# A nanobody against the HigA antitoxin

The surface this nanobody covered on its target, a HigA family addiction module antitoxin from the Terrabacteria group, was largely helical, with exposed aromatic side chains bordered by polar residues and loops. All structures and outcomes here were predicted by computation, and none was measured.

Target: MHIAYRLAKEIHIPQSRISDILSGERGITADTAMRFAMYFGTTPQFWLNIQNQYDLDMLKVSGKIVNMSDIRPYNLMQG

Starting nanobody: DVQLQASGGGSVQAGGSLRLSCVASQNISNALFTGWYRQVPGSQRERVALIGYGNTDYAGSVEGRFTISRDNAKNSIYLQMNNLKPEDSAVYYCRALSYRDYWGQGTQVTVSS

The two are predicted to dock like this:
């Protein structure tokens, strides 16, 4: 059973959009998060938090964090 | 194809604890979410707890008493159930939603007063 076809029909968004989300090619927007929440019976925050964590994980595996190694922490006071 | 095997159910007195386990036959780390549902005879399956990328979502009736966790190295999903109540009695099913929707066979939890 292809979940993307069923989900597209049930929550009224294009199948290609769902397939892209499931493959990681497209992010979960607030609109999609709300539709997923209604369909799966969750909060919309559950879906948005998944997207946030996915984005952070992809940044780590991409190696782009190395480009940020020169960023120095802000330090107002020494105690 | 992915197969889910649930275990850890049993009989316990109210106030007791149980830990459910669900082992996947293949890597499920790319699932959109995994979690637990429960069903009493004559009712629809209801959400208990979901986990995806370390984020959790609990049904209000179990929040604070149940904890879902996931061990990707063992392809396993766990549900720690504390302070159990008779209304928690049900068959508990694990689920993994990825490209396909996978369900375990269920494990019976019975809580006596």
């Amino acid at each position: 059973m292809h979940i993307a076809y069923r989900l597209a029909k049930e929550i009224h968004i294009p199948q290609s959009r769902i397939s892209d989300i499931l493959s990681g090619e497209r992010g979960i927007t607030a609109d999609t998060a709300m539709r997923f929440a209604m369909y799966f019976g969750t909060t919309p925050q559950f879906w948005l938090n998944i997207q946030n964590q996915y984005d952070l994980d992809m940044l780590k595996v991409s190696g782009k964090i190395v480009n940020m190694s020169d960023i120095r922490p802000y330090n107002l006071m020494q105690g | 194809d992915v197969q889910l095997q649930a275990s850890g159910g049993g009989s316990v007195q109210a106030g007791g604890s149980l830990r459910l386990s669900c082992v996947a036959s293949q890597n499920i780390s790319n699932a959109l979410f995994t979690g637990w549902y429960r069903q009493v005879p004559g009712s629809q399956r209801e959400r208990v707890a979901l986990i995806g990328y370390g984020n959790t979502d609990y049904a209000g009736s179990v929040e604070g008493r149940f904890t879902i966790s996931r061990d990707n190295a063992k392809n396993s999903i766990y549900l720690q159930m504390n302070n159990l109540k008779p209304e928690d009695s049900a068959v508990y099913y694990c689920r993994a939603l990825s490209y396909r929707d996978y369900w375990g066979q269920g494990t019976q939890v019975t809580v006596s007063s």

Numbering runs sequentially along each chain, not by an antibody scheme. Initially, the binder's L32 and F33 in CDR1 met target W47, CDR2 lay across target F46 and I50, and CDR3 reached the target's N-terminus. Each mutant was compared with the baseline, the best design up to that point.

## N55F

With N55F in CDR2, the target was predicted to find the binder a looser partner. Asparagine had hydrogen-bonded to the backbone of target N49. Phenylalanine lay against target N49 and Q53 but could not make that bond, and binder D57 also lost its bond to the target's T43 backbone.

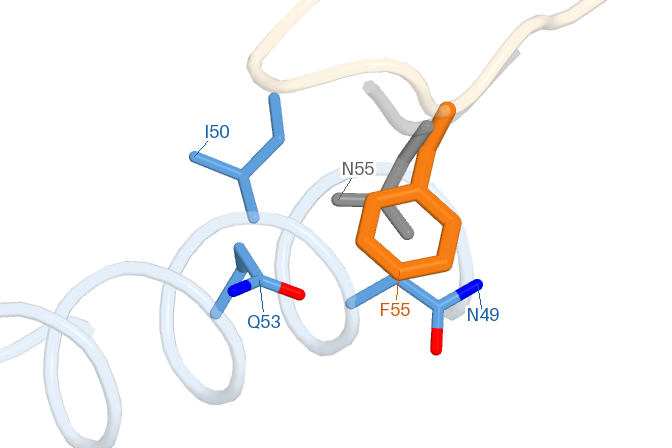
N55F near target N49, I50 and Q53, with the old side chain gray, the new one orange and target residues blue. Here and below, any dashes link polar atoms that lie close in one sampled model; the discussion ignores those that don't recur across predictions.

## L32Y/Y53D/N55K/S98N

Predicted binding after L32Y/Y53D/N55K/S98N was greatly reduced. The mutations spanned all three CDRs, replacing side chains that had contacted target W47, N49, I50, Q53 and Y54. No reliable pose emerged, and no single mutation could be blamed.

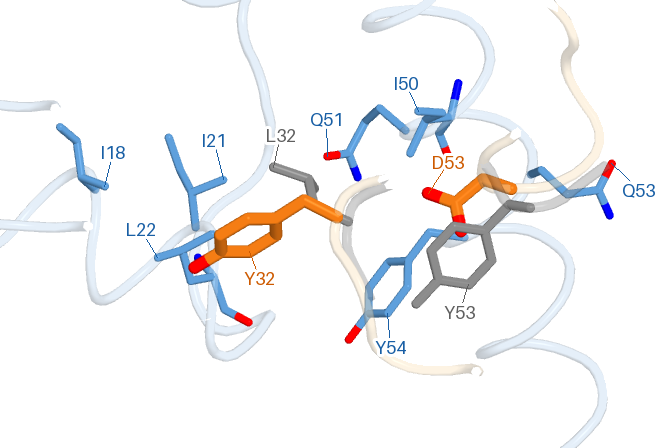
L32Y and Y53D, overlaid on the earlier pose, near target L22, I50, Q53 and Y54.

## D57N

D57N in CDR2 reinforced the modelled interaction and became the baseline. Asparagine still rested on target T42 and F46, though aspartate's hydrogen bonds to target T43 disappeared, and binder N55 gained contact with F46. Removing a charge beside an aromatic ring may have outweighed the lost bonds.

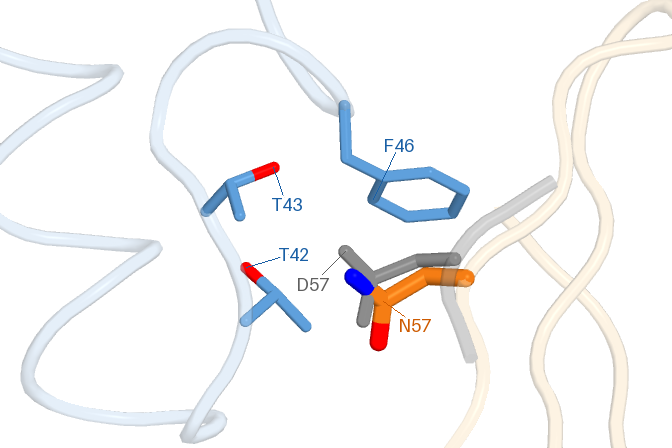
D57N beside target T42, T43 and F46.

## N55H

In the N55H variant, the binder's predicted hold was weaker. Histidine still touched target N49 but lost both the backbone hydrogen bond and the contact with target F46. Although polar, its ring apparently could not reproduce the amide's geometry.

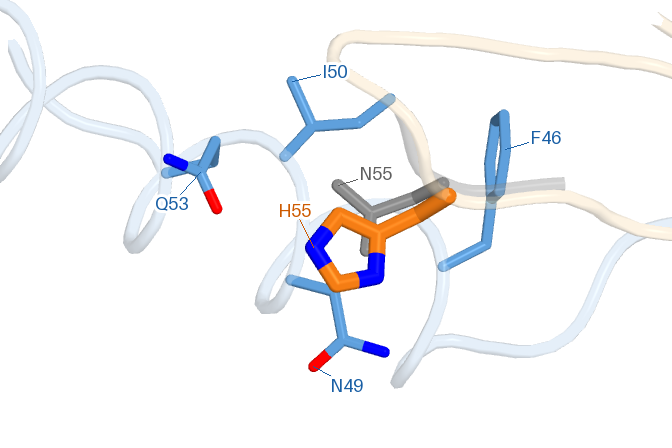
N55H among target F46, N49, I50 and Q53.

## I51L

I51L in CDR2 was expected to make binding weaker. Both side chains only grazed target F46, so the contacts offered no explanation.

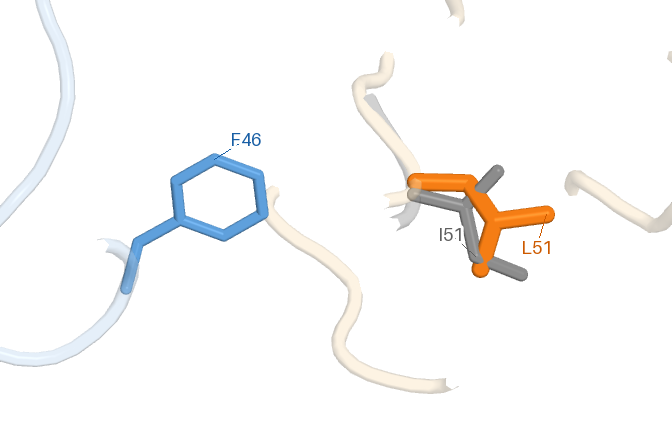
I51L with target F46.

## F33T

After F33T, the binder showed a loss in predicted affinity. The CDR1 phenylalanine had spanned target F40, F46 and W47, whereas threonine reached only the latter two. A small polar side chain probably filled this aromatic patch less well.

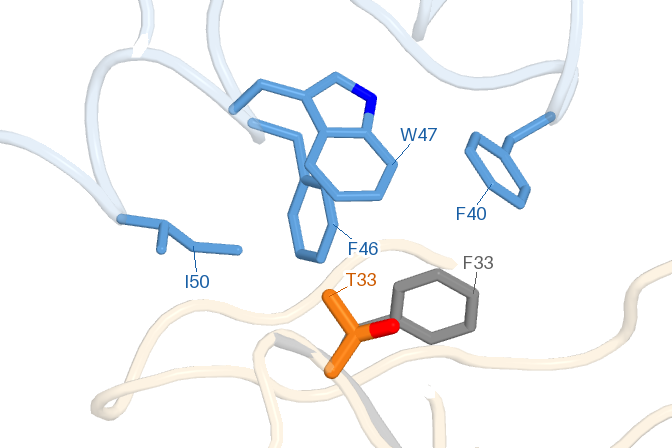
F33T facing target F40, F46, W47 and I50.

## L50I

L50I in CDR2 made the binder a much looser partner in the model. Isoleucine contacted target F46 as leucine had, but binder N55 lost its own contact with that ring. A backbone hydrogen bond gained between binder Y99 and target I3 did not compensate. Branching close to the backbone may have fitted poorly here.

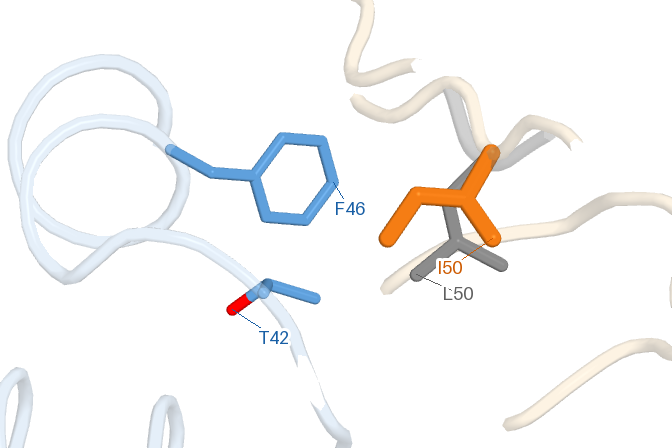
L50I beside target T42 and F46.

## Y53F/N55K/N57D/L97I

Computed binding after Y53F/N55K/N57D/L97I fell sharply, leaving no trustworthy pose. The set removed the amide bonded to target N49, restored the charge beside target F46, and altered the side chains against target Y54 and I3. Their separate effects remained unknown.

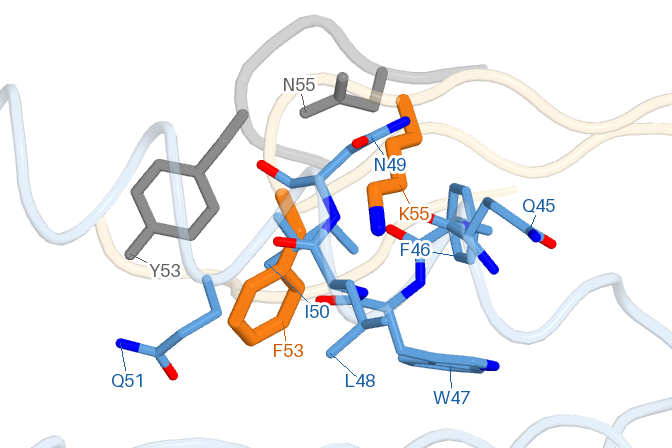
N55K and Y53F, overlaid on the earlier pose, near target F46, N49 and I50.

## L50V

L50V severely undermined the predicted interaction. Leucine had rested on target F46, while valine gave no dependable pose. Valine, like isoleucine, branches at the β-carbon, which strengthened the suspicion that this shape was unsuitable.

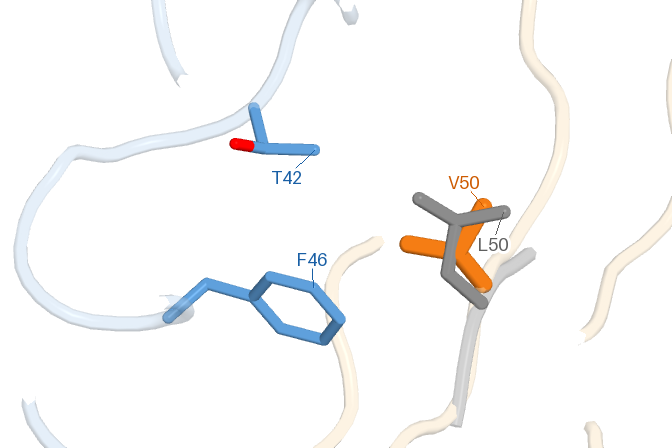
L50V near target T42 and F46.

## N55Y

With N55Y, the modelled grip was weaker. Tyrosine touched target N49 but gave up the backbone hydrogen bond and the contact with target F46. Like the phenylalanine and histidine results, this suggested that the bond mattered more than added bulk.

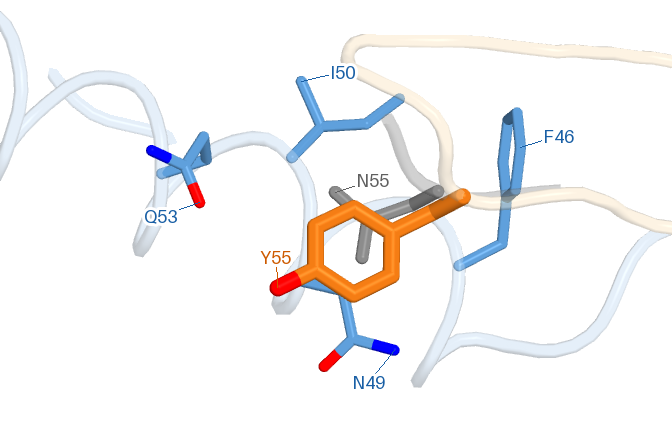
N55Y among target F46, N49, I50 and Q53.

## G52A

There was reason to expect weaker binding from G52A in CDR2. Glycine had only brushed target F46 and I50, and the added methyl pressed against I50. Binder Y99 gained a backbone bond to target I3, but binder F33 lost target F46, N55 lost its hydrogen bond, and D101 lost target I3. Even a methyl seemed enough to shift the fit.

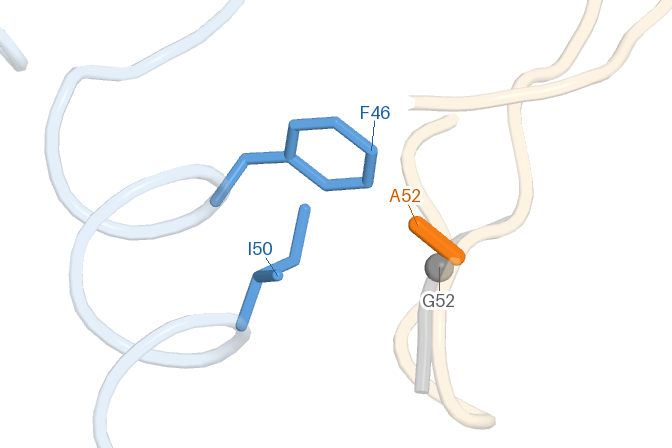
G52A beside target F46 and I50.

## T56F

T56F in CDR2 brought a large loss in predicted affinity. Neither residue made much contact with target F46, so the cause was not evident from the interface.

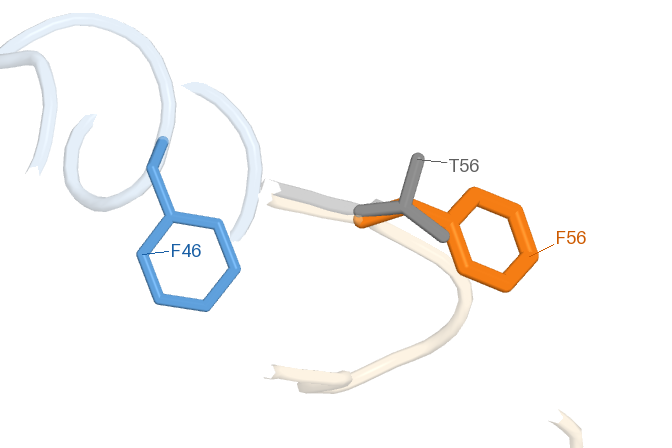
T56F with target F46.

## Y99K

With Y99K in CDR3, the target was predicted to find a tighter partner, and this mutant was carried forward. Tyrosine had hydrogen-bonded to target H2 in the starting design, but in the baseline it only skimmed target H2, I3 and L22. Lysine lay against target S23, and binder L97 gained contact with target L22. Removing a poorly engaged ring may have let the loop settle.

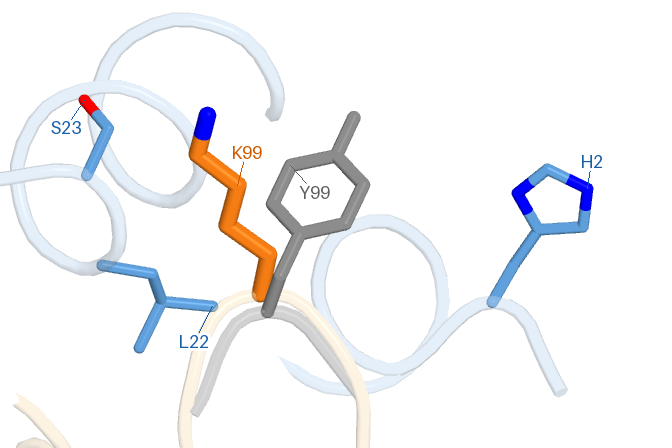
Y99K near target H2, L22 and S23.

## L50F

Predicted binding after L50F was essentially unchanged, so the baseline stayed. Phenylalanine extended leucine's contact with target F46 to target F40 and T42, and the binder's framework R47 also reached T42. The site evidently accepted a larger residue without β-branching, but the extra contacts brought no clear benefit.

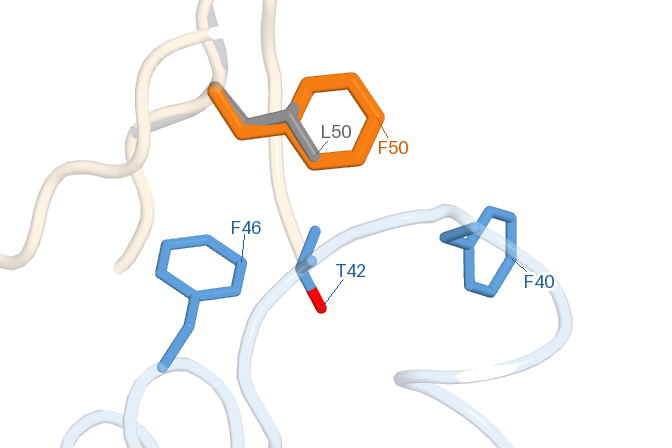
L50F against target F40, T42 and F46.

## N57G

N57G badly undermined the computed interaction. Glycine lost asparagine's packing against target T42 and F46, while binder N55 and L97 lost target F46 and L22, respectively. Neutrality alone was apparently insufficient: the position also needed a side chain to fill the space.

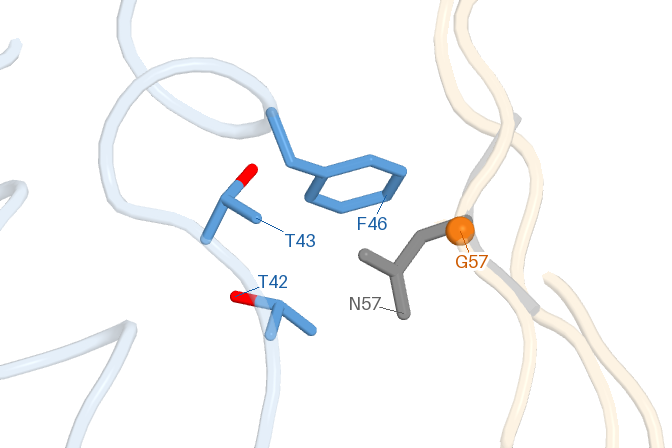
N57G beside target T42, T43 and F46.

## L50F/Y53R/R95Y/R100G

In the L50F/Y53R/R95Y/R100G variant, the predicted hold was stronger, and all four mutations entered the baseline. Binder F50 again covered target F40, T42 and F46. At binder position 53, arginine gave up tyrosine's contact with target I50, kept target Q53 and Y54, and formed a salt bridge with target D57. Binder positions 95 and 100 in CDR3 stayed peripheral. The charge pair was a plausible contributor, but Y53R was never tested alone.

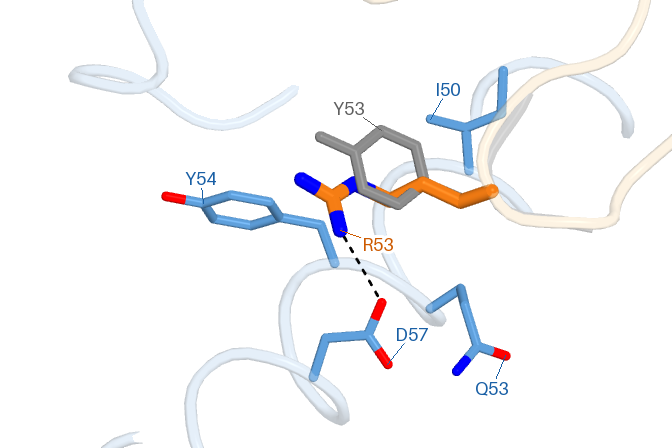
Y53R near target I50, Q53, Y54 and D57.

## F50K/G52W/T56M/S98W

F50K/G52W/T56M/S98W was expected to make binding far weaker, and no credible pose was found. Lysine put a charge where phenylalanine had met target F40 and F46, and tryptophan occupied a position where even alanine had been unfavorable. Either could have contributed, as could the two more peripheral mutations.

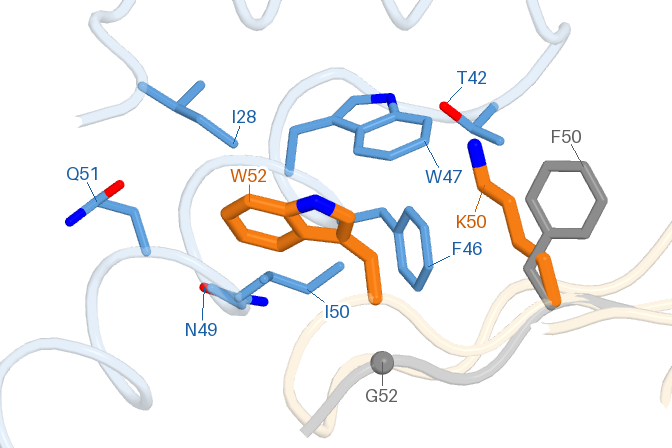
G52W and F50K, overlaid on the earlier pose, near target T42, F46, W47 and I50.

## K99S

After K99S, predicted affinity was about level with the baseline, which was retained. Serine lost lysine's contact with target S23 and only brushed target I3 and L22. The earlier gain at this position therefore probably owed more to removing tyrosine than to adding lysine.

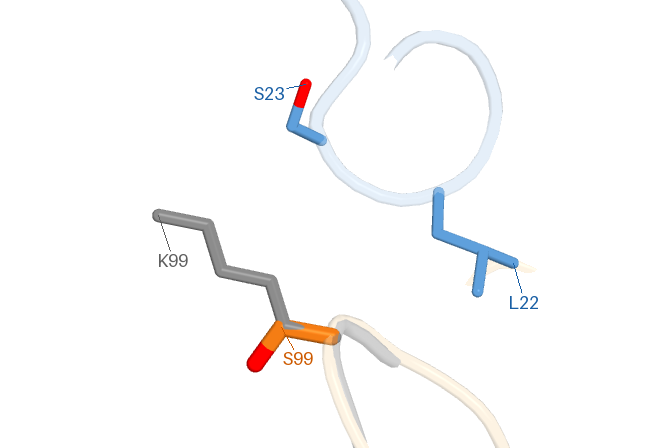
K99S near target L22 and S23.

## The final design

The best design carried L50F/Y53R/D57N/R95Y/Y99K/R100G. It was predicted to bind far better than the starting nanobody, with a confidently modelled interface.

Final nanobody: DVQLQASGGGSVQAGGSLRLSCVASQNISNALFTGWYRQVPGSQRERVAFIGRGNTNYAGSVEGRFTISRDNAKNSIYLQMNNLKPEDSAVYYCYALSKGDYWGQGTQVTVSS

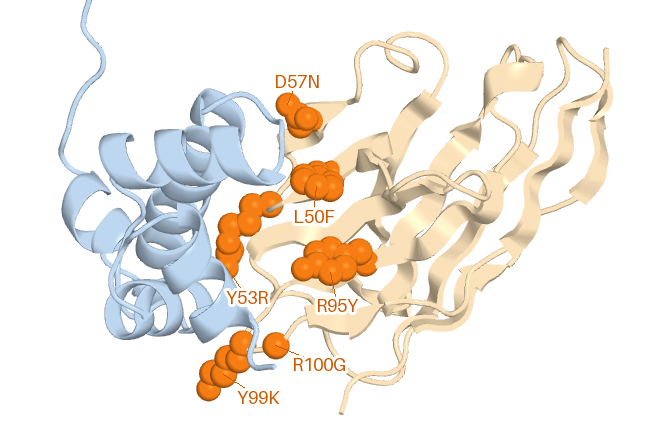
The final complex, with the target pale blue, the binder pale orange and side chains differing from the start as orange spheres.

## What this target wants from a binder

The predictions favored hydrophobic coverage of target F40, F46 and W47, with phenylalanine at binder position 33 and leucine or phenylalanine at 50. Binder L32 and L97 extended that coverage to target L22 and I3, although neither was varied alone.

Around this core, the models preferred compact neutral amides: binder N55 to bond with the target's N49 backbone, and binder N57 to sit against target T42 and F46. Binder R53 paired with target D57 in a favorable combination, and lysine or serine suited binder position 99.

In the binder, the predictions argued against a small polar residue at 33, β-branching at 50, rings at 55, and aspartate or glycine at 57. They also favored leaving I51, G52 and T56 alone, even though these residues hardly touched the target.